Mutating an antibody Fv against a bacterial cytidyltransferase-like protein

The target was a bacterial protein containing a cytidyltransferase-like domain, with this sequence: MRTVFTNGCFEILHAGHIALLREAARRGHRLVVGLNSDESVLLLKGVGHPLQPVEARKFALESIRYVDEVVVFDEMRVTRLLLELRPNVWVKGGDYTPETLNKSEVAAAKQVGAEIVIVPKVFNVHTSDIMHKLMLTV

The starting design was an antibody Fv, a paired heavy and light variable domain: VH: EVQLQQSGADLVKPGASVKLSCTASGFSLALYYVHWVKQRPEQGLEWIGRILLIKNVAKYDPKFQGKATITTDTSSNTAYLQLSSLTSEDTAVYYCASADVEKDGAMSYWGQGTSVTVSS VL: DIQMTQSPASLSASVGETVTITCRASGNIVDELAWYQQKQGKSPQLLVYSGDDLADGVPSRFSGSGSGTQYSLKINSLQPEDFGSYYCQHYFGYPSTFGGGTKLEIK

Structure prediction before any mutation:
Amino acid sequence: MRTVFTNGCFEILHAGHIALLREAARRGHRLVVGLNSDESVLLLKGVGHPLQPVEARKFALESIRYVDEVVVFDEMRVTRLLLELRPNVWVKGGDYTPETLNKSEVAAAKQVGAEIVIVPKVFNVHTSDIMHKLMLTV
Amino acid sequence: EVQLQQSGADLVKPGASVKLSCTASGFSLALYYVHWVKQRPEQGLEWIGRILLIKNVAKYDPKFQGKATITTDTSSNTAYLQLSSLTSEDTAVYYCASADVEKDGAMSYWGQGTSVTVSS
Amino acid sequence: DIQMTQSPASLSASVGETVTITCRASGNIVDELAWYQQKQGKSPQLLVYSGDDLADGVPSRFSGSGSGTQYSLKINSLQPEDFGSYYCQHYFGYPSTFGGGTKLEIK
């Protein structure tokens, strides 16, 4: 069984997130999604985040047919999860390059033998852009 | 400007307790780990423990379990280190330090240190 | 628990020399390692984080390297202000331990 892991805040699910999850699922038999807790999102993104509580974000992710399991984590990074889950593939979105990946996470992936895959963007959609458009229409 | 201001020096008797404070200005500690670090005279640094204020859960080095208690008061933007049952081994300078999110948990900001002297 | 072994414990060098301080972790710390400088009578200051990333304002003559269990701090072309004590520290989980320190003295 090949386990694929991907992670993120998933504050407002959009087409870019769904495309990422679909591509991740195609790389193996089981897709596990690491989801930042409310505290983890607040540490990463600051006041006003997360836009939705972790229970709502988890429910939304678990409703996506590509997702087999959601694991909530409190750390700023998925280093521990990578070491514990030992996935075969770790999938990152297209905004990353090998040089911009967090060094501790890369080291963990290498230690467990995970293939690191950066998925090209299919849709150019970001939560910040959606928020800006909502502010303009309201 | 970001600053961690620690409470003043303390002279205490063996067997007593002391409570040290670390107050942040220029940022909210609610989103940061606060670490406590011990340095005995002419000695190296020892990690005591840390707390994340918003979760109010402290983690300790096993060597300090039962000796040290780390607490917070978010309304005053302050973290505390309480040391109990003091002995001469507790004579040291105690630092608080705050981790920066962008530094991946490394201690970016340090208080000036608080000297605790346990007199015989 | 992961222990840090730092060497050397003391080091004498002249201005302009290049020195290297090493730390070995008893287990893989996945690049979650920092280096601090402490001058006499002062609080420690962060030099390097994540094994090889320079903290803001730190001169480029400082560099970190290593991976897994072996890490080094290199100081090129020593300046008078570089003398003091140096500590490595892992922050991979807890307890977060420091190396024993290296006292860098002027020769």
């Amino acid at each position: 069984m090949r386990t694929v892991f991907t992670n993120g805040c998933f504050e407002i699910l959009h087409a870019g997130h769904i495309a990422l999850l679909r591509e991740a699922a195609r790389r193996g038999h089981r897709l596990v999604v690491g989801l930042n807790s409310d505290e983890s999102v607040l540490l990463l993104k600051g006041v006003g985040h997360p836009l939705q509580p972790v229970e709502a974000r988890k429910f939304a992710l678990e409703s996506i047919r590509y997702v087999d399991e959601v694991v909530v984590f409190d750390e700023m990074r998925v280093t521990r999860l990578l070491l514990e889950l030992r996935p075969n593939v770790w999938v990152k979105g297209g905004d990353y390059t090998p040089e911009t990946l967090n060094k501790s996470e890369v080291a963990a992936a290498k230690q467990v033998g995970a293939e690191i895959v950066i998925v090209p963007k299919v849709f150019n959609v970001h939560t910040s852009d959606i928020m800006h458009k909502l502010m303009l229409t309201v | 400007e970001v600053q961690l201001q620690q409470s003043g020096a303390d002279l205490v008797k063996p067997g007593a307790s002391v409570k040290l404070s670390c107050t942040a200005s220029g940022f909210s500690l609610a989103l940061y780990y606060v670490h406590w670090v011990k340095q005995r005279p002419e000695q190296g640094l020892e990690w005591i423990g840390r707390i994340l204020l918003i979760k109010n859960v402290a983690k300790y080095d096993p060597k300090f379990q039962g000796k040290a208690t780390i607490t917070t008061d978010t309304s005053s933007n302050t973290a505390y280190l309480q040391l109990s049952s003091l002995t001469s081994e507790d004579t040291a300078v105690y630092y608080c330090a705050s981790a920066d999110v962008e530094k991946d948990g490394a201690m970016s900001y340090w208080g000036q240190g608080t000297s605790v002297t346990v007199s015989s | 628990d992961i222990q840090m072994t730092q060497s050397p414990a003391s080091l004498s060098a002249s201005v302009g020399e290049t020195v290297t301080i090493t730390c070995r972790a008893s287990g893989n710390i996945v690049d979650e390692l920092a280096w601090y400088q402490q001058k006499q009578g002062k609080s420690p200051q962060l030099l390097v984080y994540s094994g090889d990333d320079l903290a803001d304002g730190v001169p480029s003559r400082f560099s970190g390297s290593g991976s897994g269990t072996q890490y080094s701090l290199k100081i090129n072309s020593l300046q008078p202000e570089d003398f003091g004590s140096y500590y490595c520290q892992h922050y991979f989980g807890y307890p977060s331990t420091f190396g024993g320190g290296t006292k860098l003295e002027i020769k």

This design had no reliable placement on the target, so none of its residues could be assigned a contact. All structures here were predicted, and each mutation's effect came from comparing computed interfaces, with nothing measured. Antibody residues carry H: or L: for the heavy or light chain and are numbered sequentially along each; target residues have no prefix. Each variant was built on and compared with the working design, the best one up to that point.

The first variant combined L:D31P in CDR-L1 with L:F92I in CDR-L3. Neither the aspartate nor the phenylalanine had a known partner. The pair was predicted to diminish binding, and the placement stayed uncertain. Proline restricts a loop's backbone and isoleucine offers less surface than an aromatic ring, but neither change could be singled out.

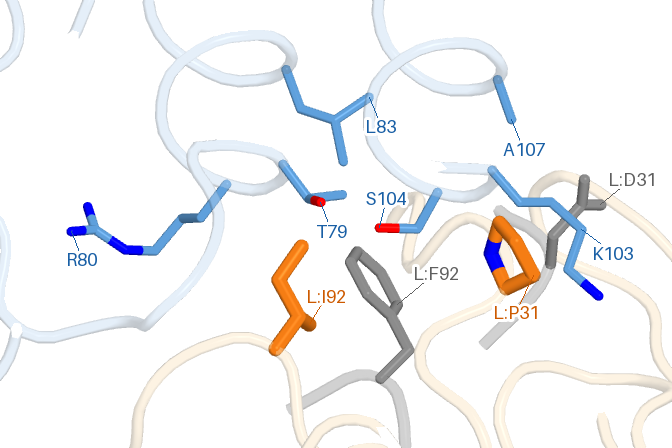
L:D31P and L:F92I near target Thr79, Arg80, Leu83 and Lys103, with old side chains in gray, new ones in orange and target residues in blue. Throughout, dashed lines are the polar contacts of just the one model drawn; some don't hold up in repeat predictions, and the text doesn't count them.

Next, H:K55R in CDR-H2 was paired with L:V30N in CDR-L1, again at positions without established contacts. The modelled interface deteriorated. One mutation kept a positive charge and the other made a small hydrophobic side chain polar, but with the Fv still unsettled, no contact explained the result.

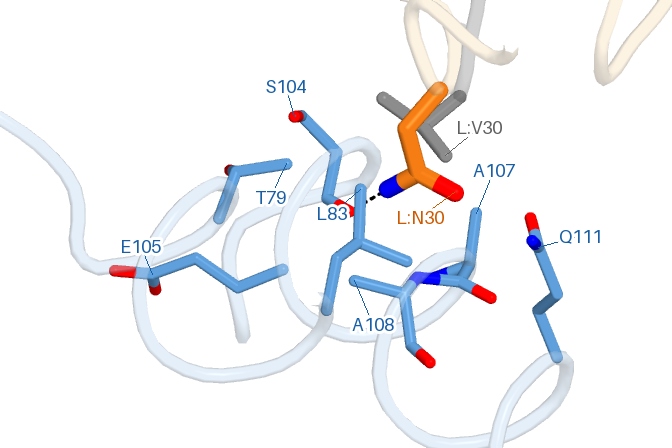
L:V30N with target residues including Thr79, Leu83, Ser104 and Ala107.

L:E32Y exchanged an acidic CDR-L1 residue, whose partners were unknown, for an aromatic one. Predicted binding diminished. Tyrosine can both cover surface and form hydrogen bonds, yet here it brought no dependable docking.

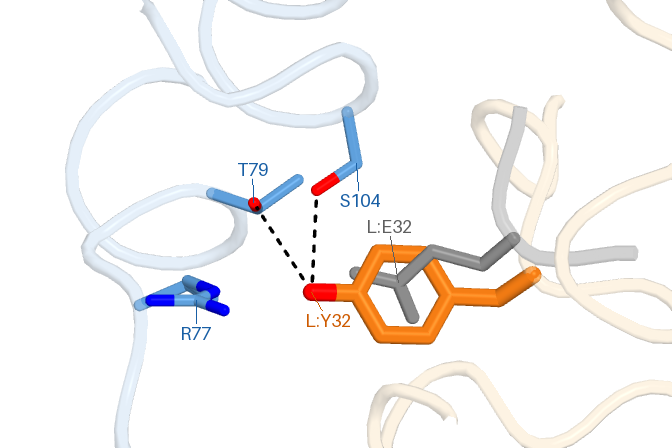
L:E32Y with target Arg77, Thr79 and Ser104.

L:N28D put a negative charge on a CDR-L1 side chain while keeping nearly the same shape. The asparagine had no assignable contact. This mutation was predicted to diminish binding. Aspartate lacks the amide's ability to donate a hydrogen bond, though the placement was too doubtful to show whether that mattered.

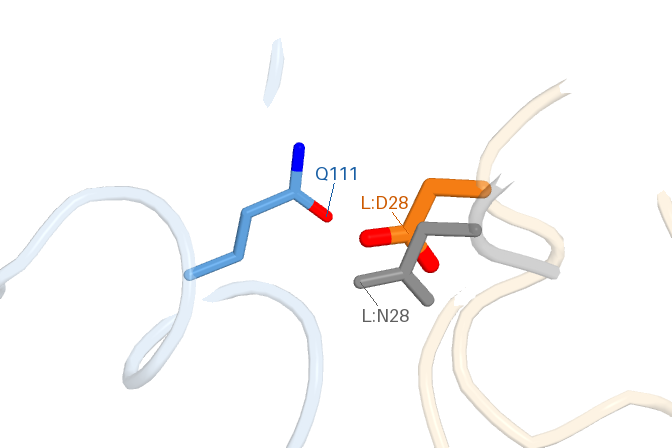
L:N28D with target Gln111.

H:K55Y replaced the flexible CDR-H2 lysine, which had no defined partner, with a neutral ring. The modelled interface deteriorated, and the Fv again found no trustworthy position. In this background, tyrosine was not enough to anchor it.

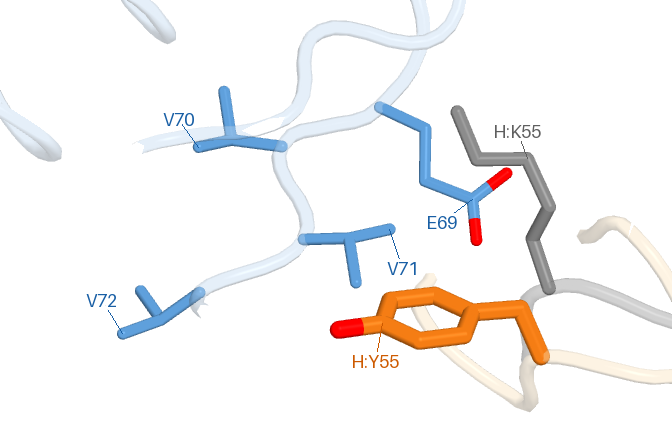
H:K55Y with target Glu69, Val70, Val71 and Val72, the old binder laid onto the new pose.

Another variant made two conservative hydrophobic changes, H:L31I in CDR-H1 and L:V30I in CDR-L1. What the old residues touched was unknown. Together the mutations were predicted to diminish binding, and the docking remained too uncertain to suggest why.

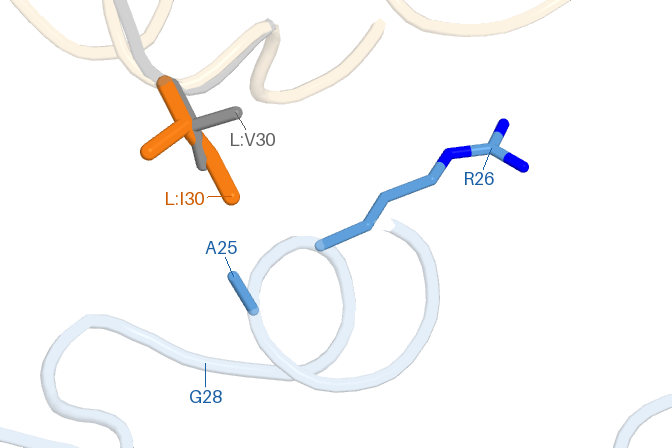
L:V30I with target Ala25, Arg26 and Gly28, the old binder laid onto the new pose.

L:V30A shortened the same light-chain valine, still without a known partner, to a methyl group. The modelled interface deteriorated, and no reliable contacts emerged to account for it. The starting sequence remained the working design.

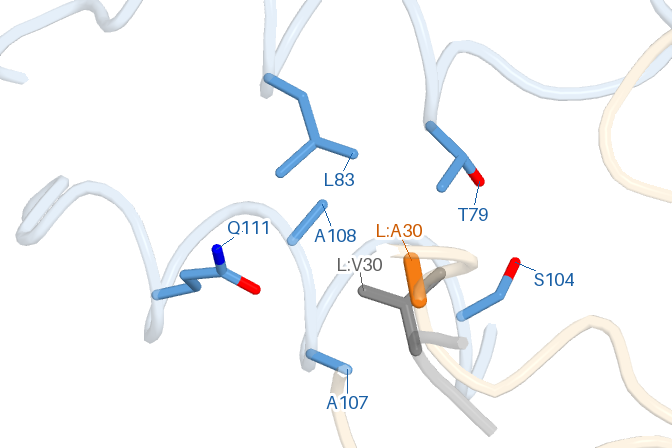
L:V30A with target residues including Thr79, Ser104 and Ala107.

H:D104E lengthened an acidic CDR-H3 side chain by one methylene. The aspartate had no established contact. The mutation was predicted to boost binding and was carried forward. The Fv now had a credible placement, in which H:Glu104 formed a hydrogen bond to target Asn102. Since the charge was unchanged, the likely benefit was reach, with glutamate getting to a polar partner that the shorter side chain could not easily meet.

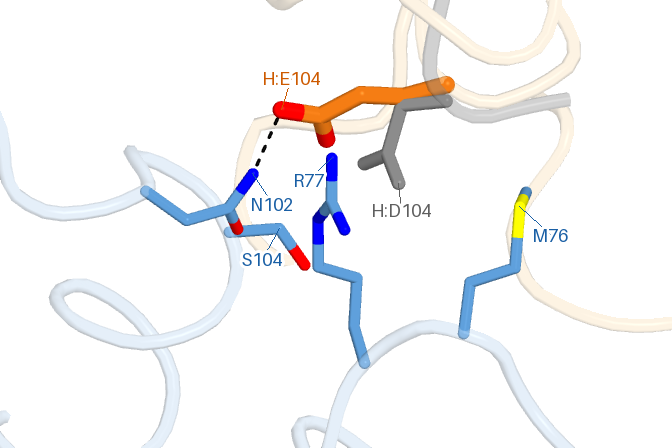
H:D104E with target Met76, Arg77, Asn102 and Ser104.

H:V101K and H:G105L were then made together in CDR-H3. H:Val101 had rested against target Met76, while H:Gly105 had no consistent contact. The modelled interface improved, and both mutations entered the working design. H:Lys101 kept the Met76 contact and added a hydrogen bond to the backbone of Leu44, near the end of a target helix. Lysine plausibly suited this spot because its hydrocarbon stem could lie against methionine while its amine reached a backbone carbonyl. H:Leu105 showed no consistent contact at this stage, but it might have stiffened the loop, so the gain belonged to the pair.

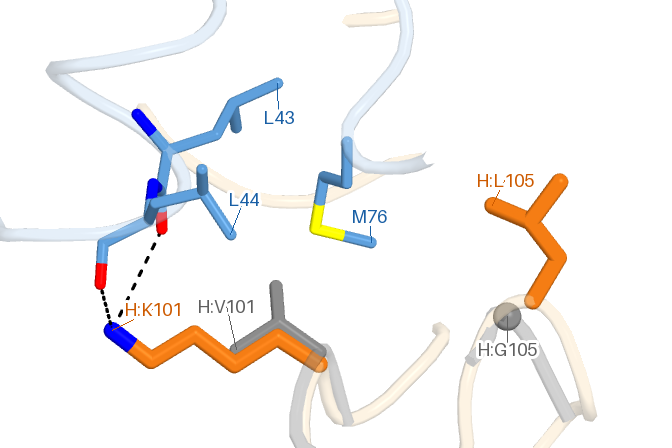
H:V101K and H:G105L with target Leu43, Leu44 and Met76.

H:L52F enlarged a CDR-H2 residue that lay against target Leu43. Predicted binding rose, and the phenylalanine was kept. The ring held the Leu43 contact and neighbouring H:Ile54 joined it there, although H:Leu31 lost touch with Leu42. A broader hydrophobic face probably covered the exposed leucine on this helix more fully.

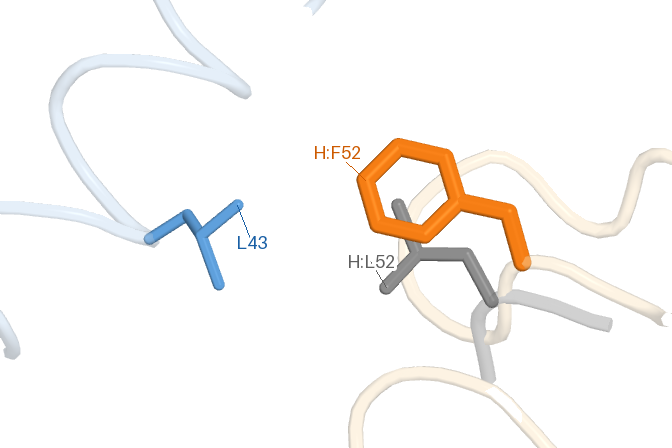
H:L52F with target Leu43.

H:K55Y was tried again, now alongside L:D31Y. In the working design, H:Lys55 touched target Glu39 and Asp74 and formed a salt bridge with the latter, while L:Asp31 only grazed Lys103 and Ala107. The modelled interface improved greatly, and both tyrosines were carried forward.

L:Tyr31 settled against Lys103 and Ala107, where a ring could cover the lysine's stem and the alanine's methyl group. H:Tyr55 stayed against Glu39 but gave up Asp74. Elsewhere, H:Leu31 met Leu42 and Gly46, and H:Tyr33 gained a hydrogen bond to Glu39. H:Ile54 lost its contacts with Glu39 and Leu43, and H:Glu104 its bond to Asn102. These scattered changes suggested that the Fv had reseated itself. H:K55Y alone had been unfavorable in the starting design, so either L:Tyr31 drove the gain or H:Tyr55 needed the surroundings now in place.

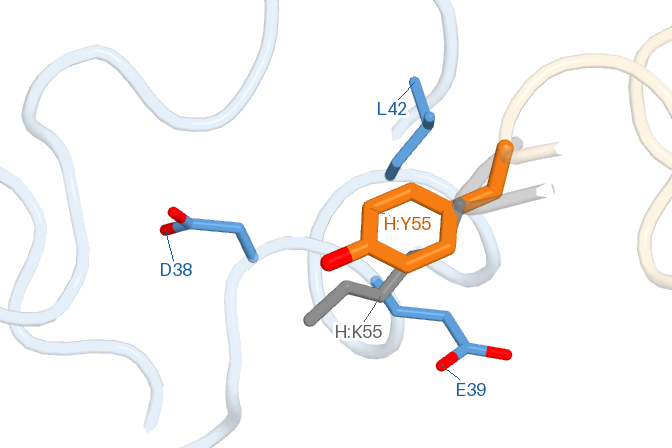
H:K55Y with target Asp38, Glu39 and Leu42, the old binder laid onto the new pose.

H:K101I put a branched hydrophobic residue in place of the lysine that touched Met76 and bonded to the Leu44 backbone. It was predicted to diminish binding sharply and was not kept. Isoleucine contacted Met76 and Leu43 but could not make the hydrogen bond. H:Leu105, which by now lay against Leu43, also lost that contact. Valine had likewise lacked the bond, so length and a polar tip seemed to matter more here than extra hydrophobic contact.

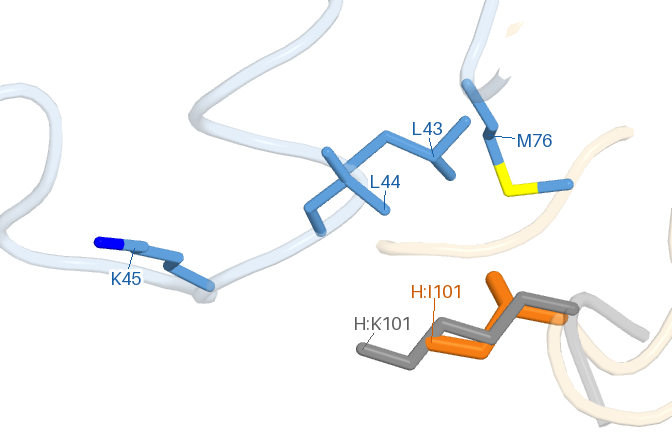
H:K101I with target Leu43, Leu44, Lys45 and Met76.

L:V30A was revisited together with L:G93E in CDR-L3. L:Val30 sat against target Thr79 and Ala107 and made a backbone hydrogen bond to Ser104; L:Gly93 had no lasting contact. The modelled interface was essentially unchanged, and the working design stayed as it was. Alanine preserved the backbone bond but lost both of the valine's other contacts, and L:Glu93 found no regular partner. L:Asn28 lost its hydrogen bond to Gln111, while H:Arg50 gained a salt bridge with Glu39 and H:Tyr55 reached Asp38 and Leu42. Heavy-chain gains may have offset light-chain losses.

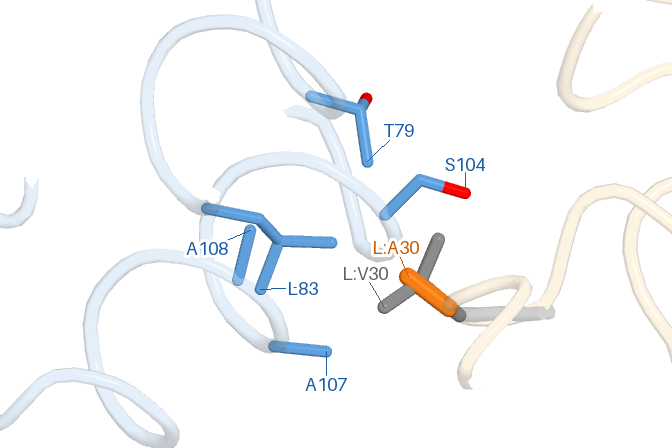
L:V30A with target Thr79, Leu83, Ser104, Ala107 and Ala108.

H:A30I in CDR-H1 was combined with H:Y55L. The alanine had no persistent contact, and the tyrosine lay against Glu39. Predicted binding fell steeply, and both mutations were dropped. H:Leu55 touched Glu39 and Leu42, H:Ile30 made no stable contact, and H:Leu105 again came away from Leu43. Leucine may have suited the acidic surroundings less well than tyrosine, or the bulkier H:Ile30 may have disturbed its loop; the contacts did not settle which.

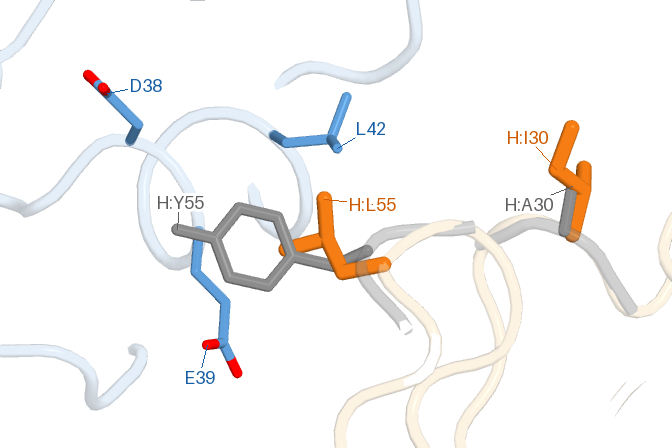
H:Y55L and H:A30I with target Asp38, Glu39 and Leu42.

The best design overall carried H:L52F, H:K55Y, H:V101K, H:D104E, H:G105L and L:D31Y. It had a confidently modelled interface and was predicted to bind far better than the start. Its sequence was: VH: EVQLQQSGADLVKPGASVKLSCTASGFSLALYYVHWVKQRPEQGLEWIGRIFLIYNVAKYDPKFQGKATITTDTSSNTAYLQLSSLTSEDTAVYYCASADKEKELAMSYWGQGTSVTVSS VL: DIQMTQSPASLSASVGETVTITCRASGNIVYELAWYQQKQGKSPQLLVYSGDDLADGVPSRFSGSGSGTQYSLKINSLQPEDFGSYYCQHYFGYPSTFGGGTKLEIK

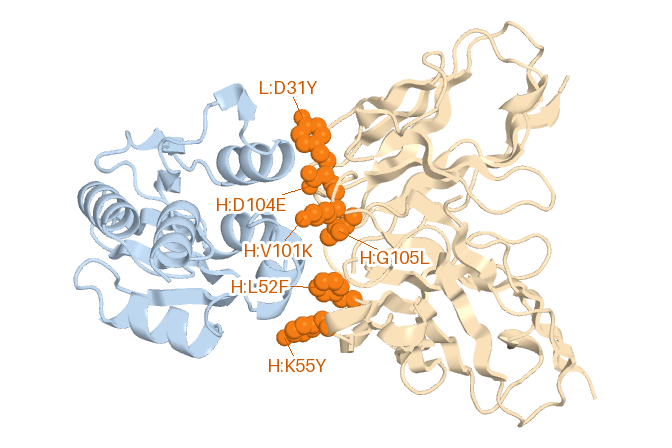
The whole final complex, with the target in pale blue, the binder in pale orange and side chains that differ from the start as orange spheres.

The predictions favored a binder that spanned two neighbouring patches. On the first, the heavy chain covered target Leu42 and Leu43 with hydrophobic side chains: H:Phe52 met both, H:Leu31 and H:Ile54 met Leu42, and H:Tyr33 and H:Leu105 met Leu43. Phenylalanine was preferred to leucine at H:52. At the acidic edge, Glu39 took a hydrogen bond from H:Tyr33 and lay against H:Tyr55. CDR-H3 did best with long, charged side chains: lysine at H:101 for Met76 and the Leu44 backbone, and glutamate at H:104, which ended in a salt bridge with Arg77.

On the second patch, target Lys103 was met by the ring of L:Tyr31, the backbone of L:Ser50 and salt bridges from L:Asp52 and L:Asp53. L:Phe92 covered Thr79, Arg80 and Leu83, L:Val30 lay against Thr79 and Ala107 with its backbone bonded to Ser104, and L:Asn28 bonded to Gln111. Most of these light-chain roles rested on modelled contacts alone, and alanine at L:30 was tolerated alongside L:G93E.

The predictions argued most strongly against isoleucine at H:101 and against pairing leucine at H:55 with isoleucine at H:30. They also favored judging a mutation in context, since one that fared poorly in an unsettled Fv could belong to a much better design once the placement was defined.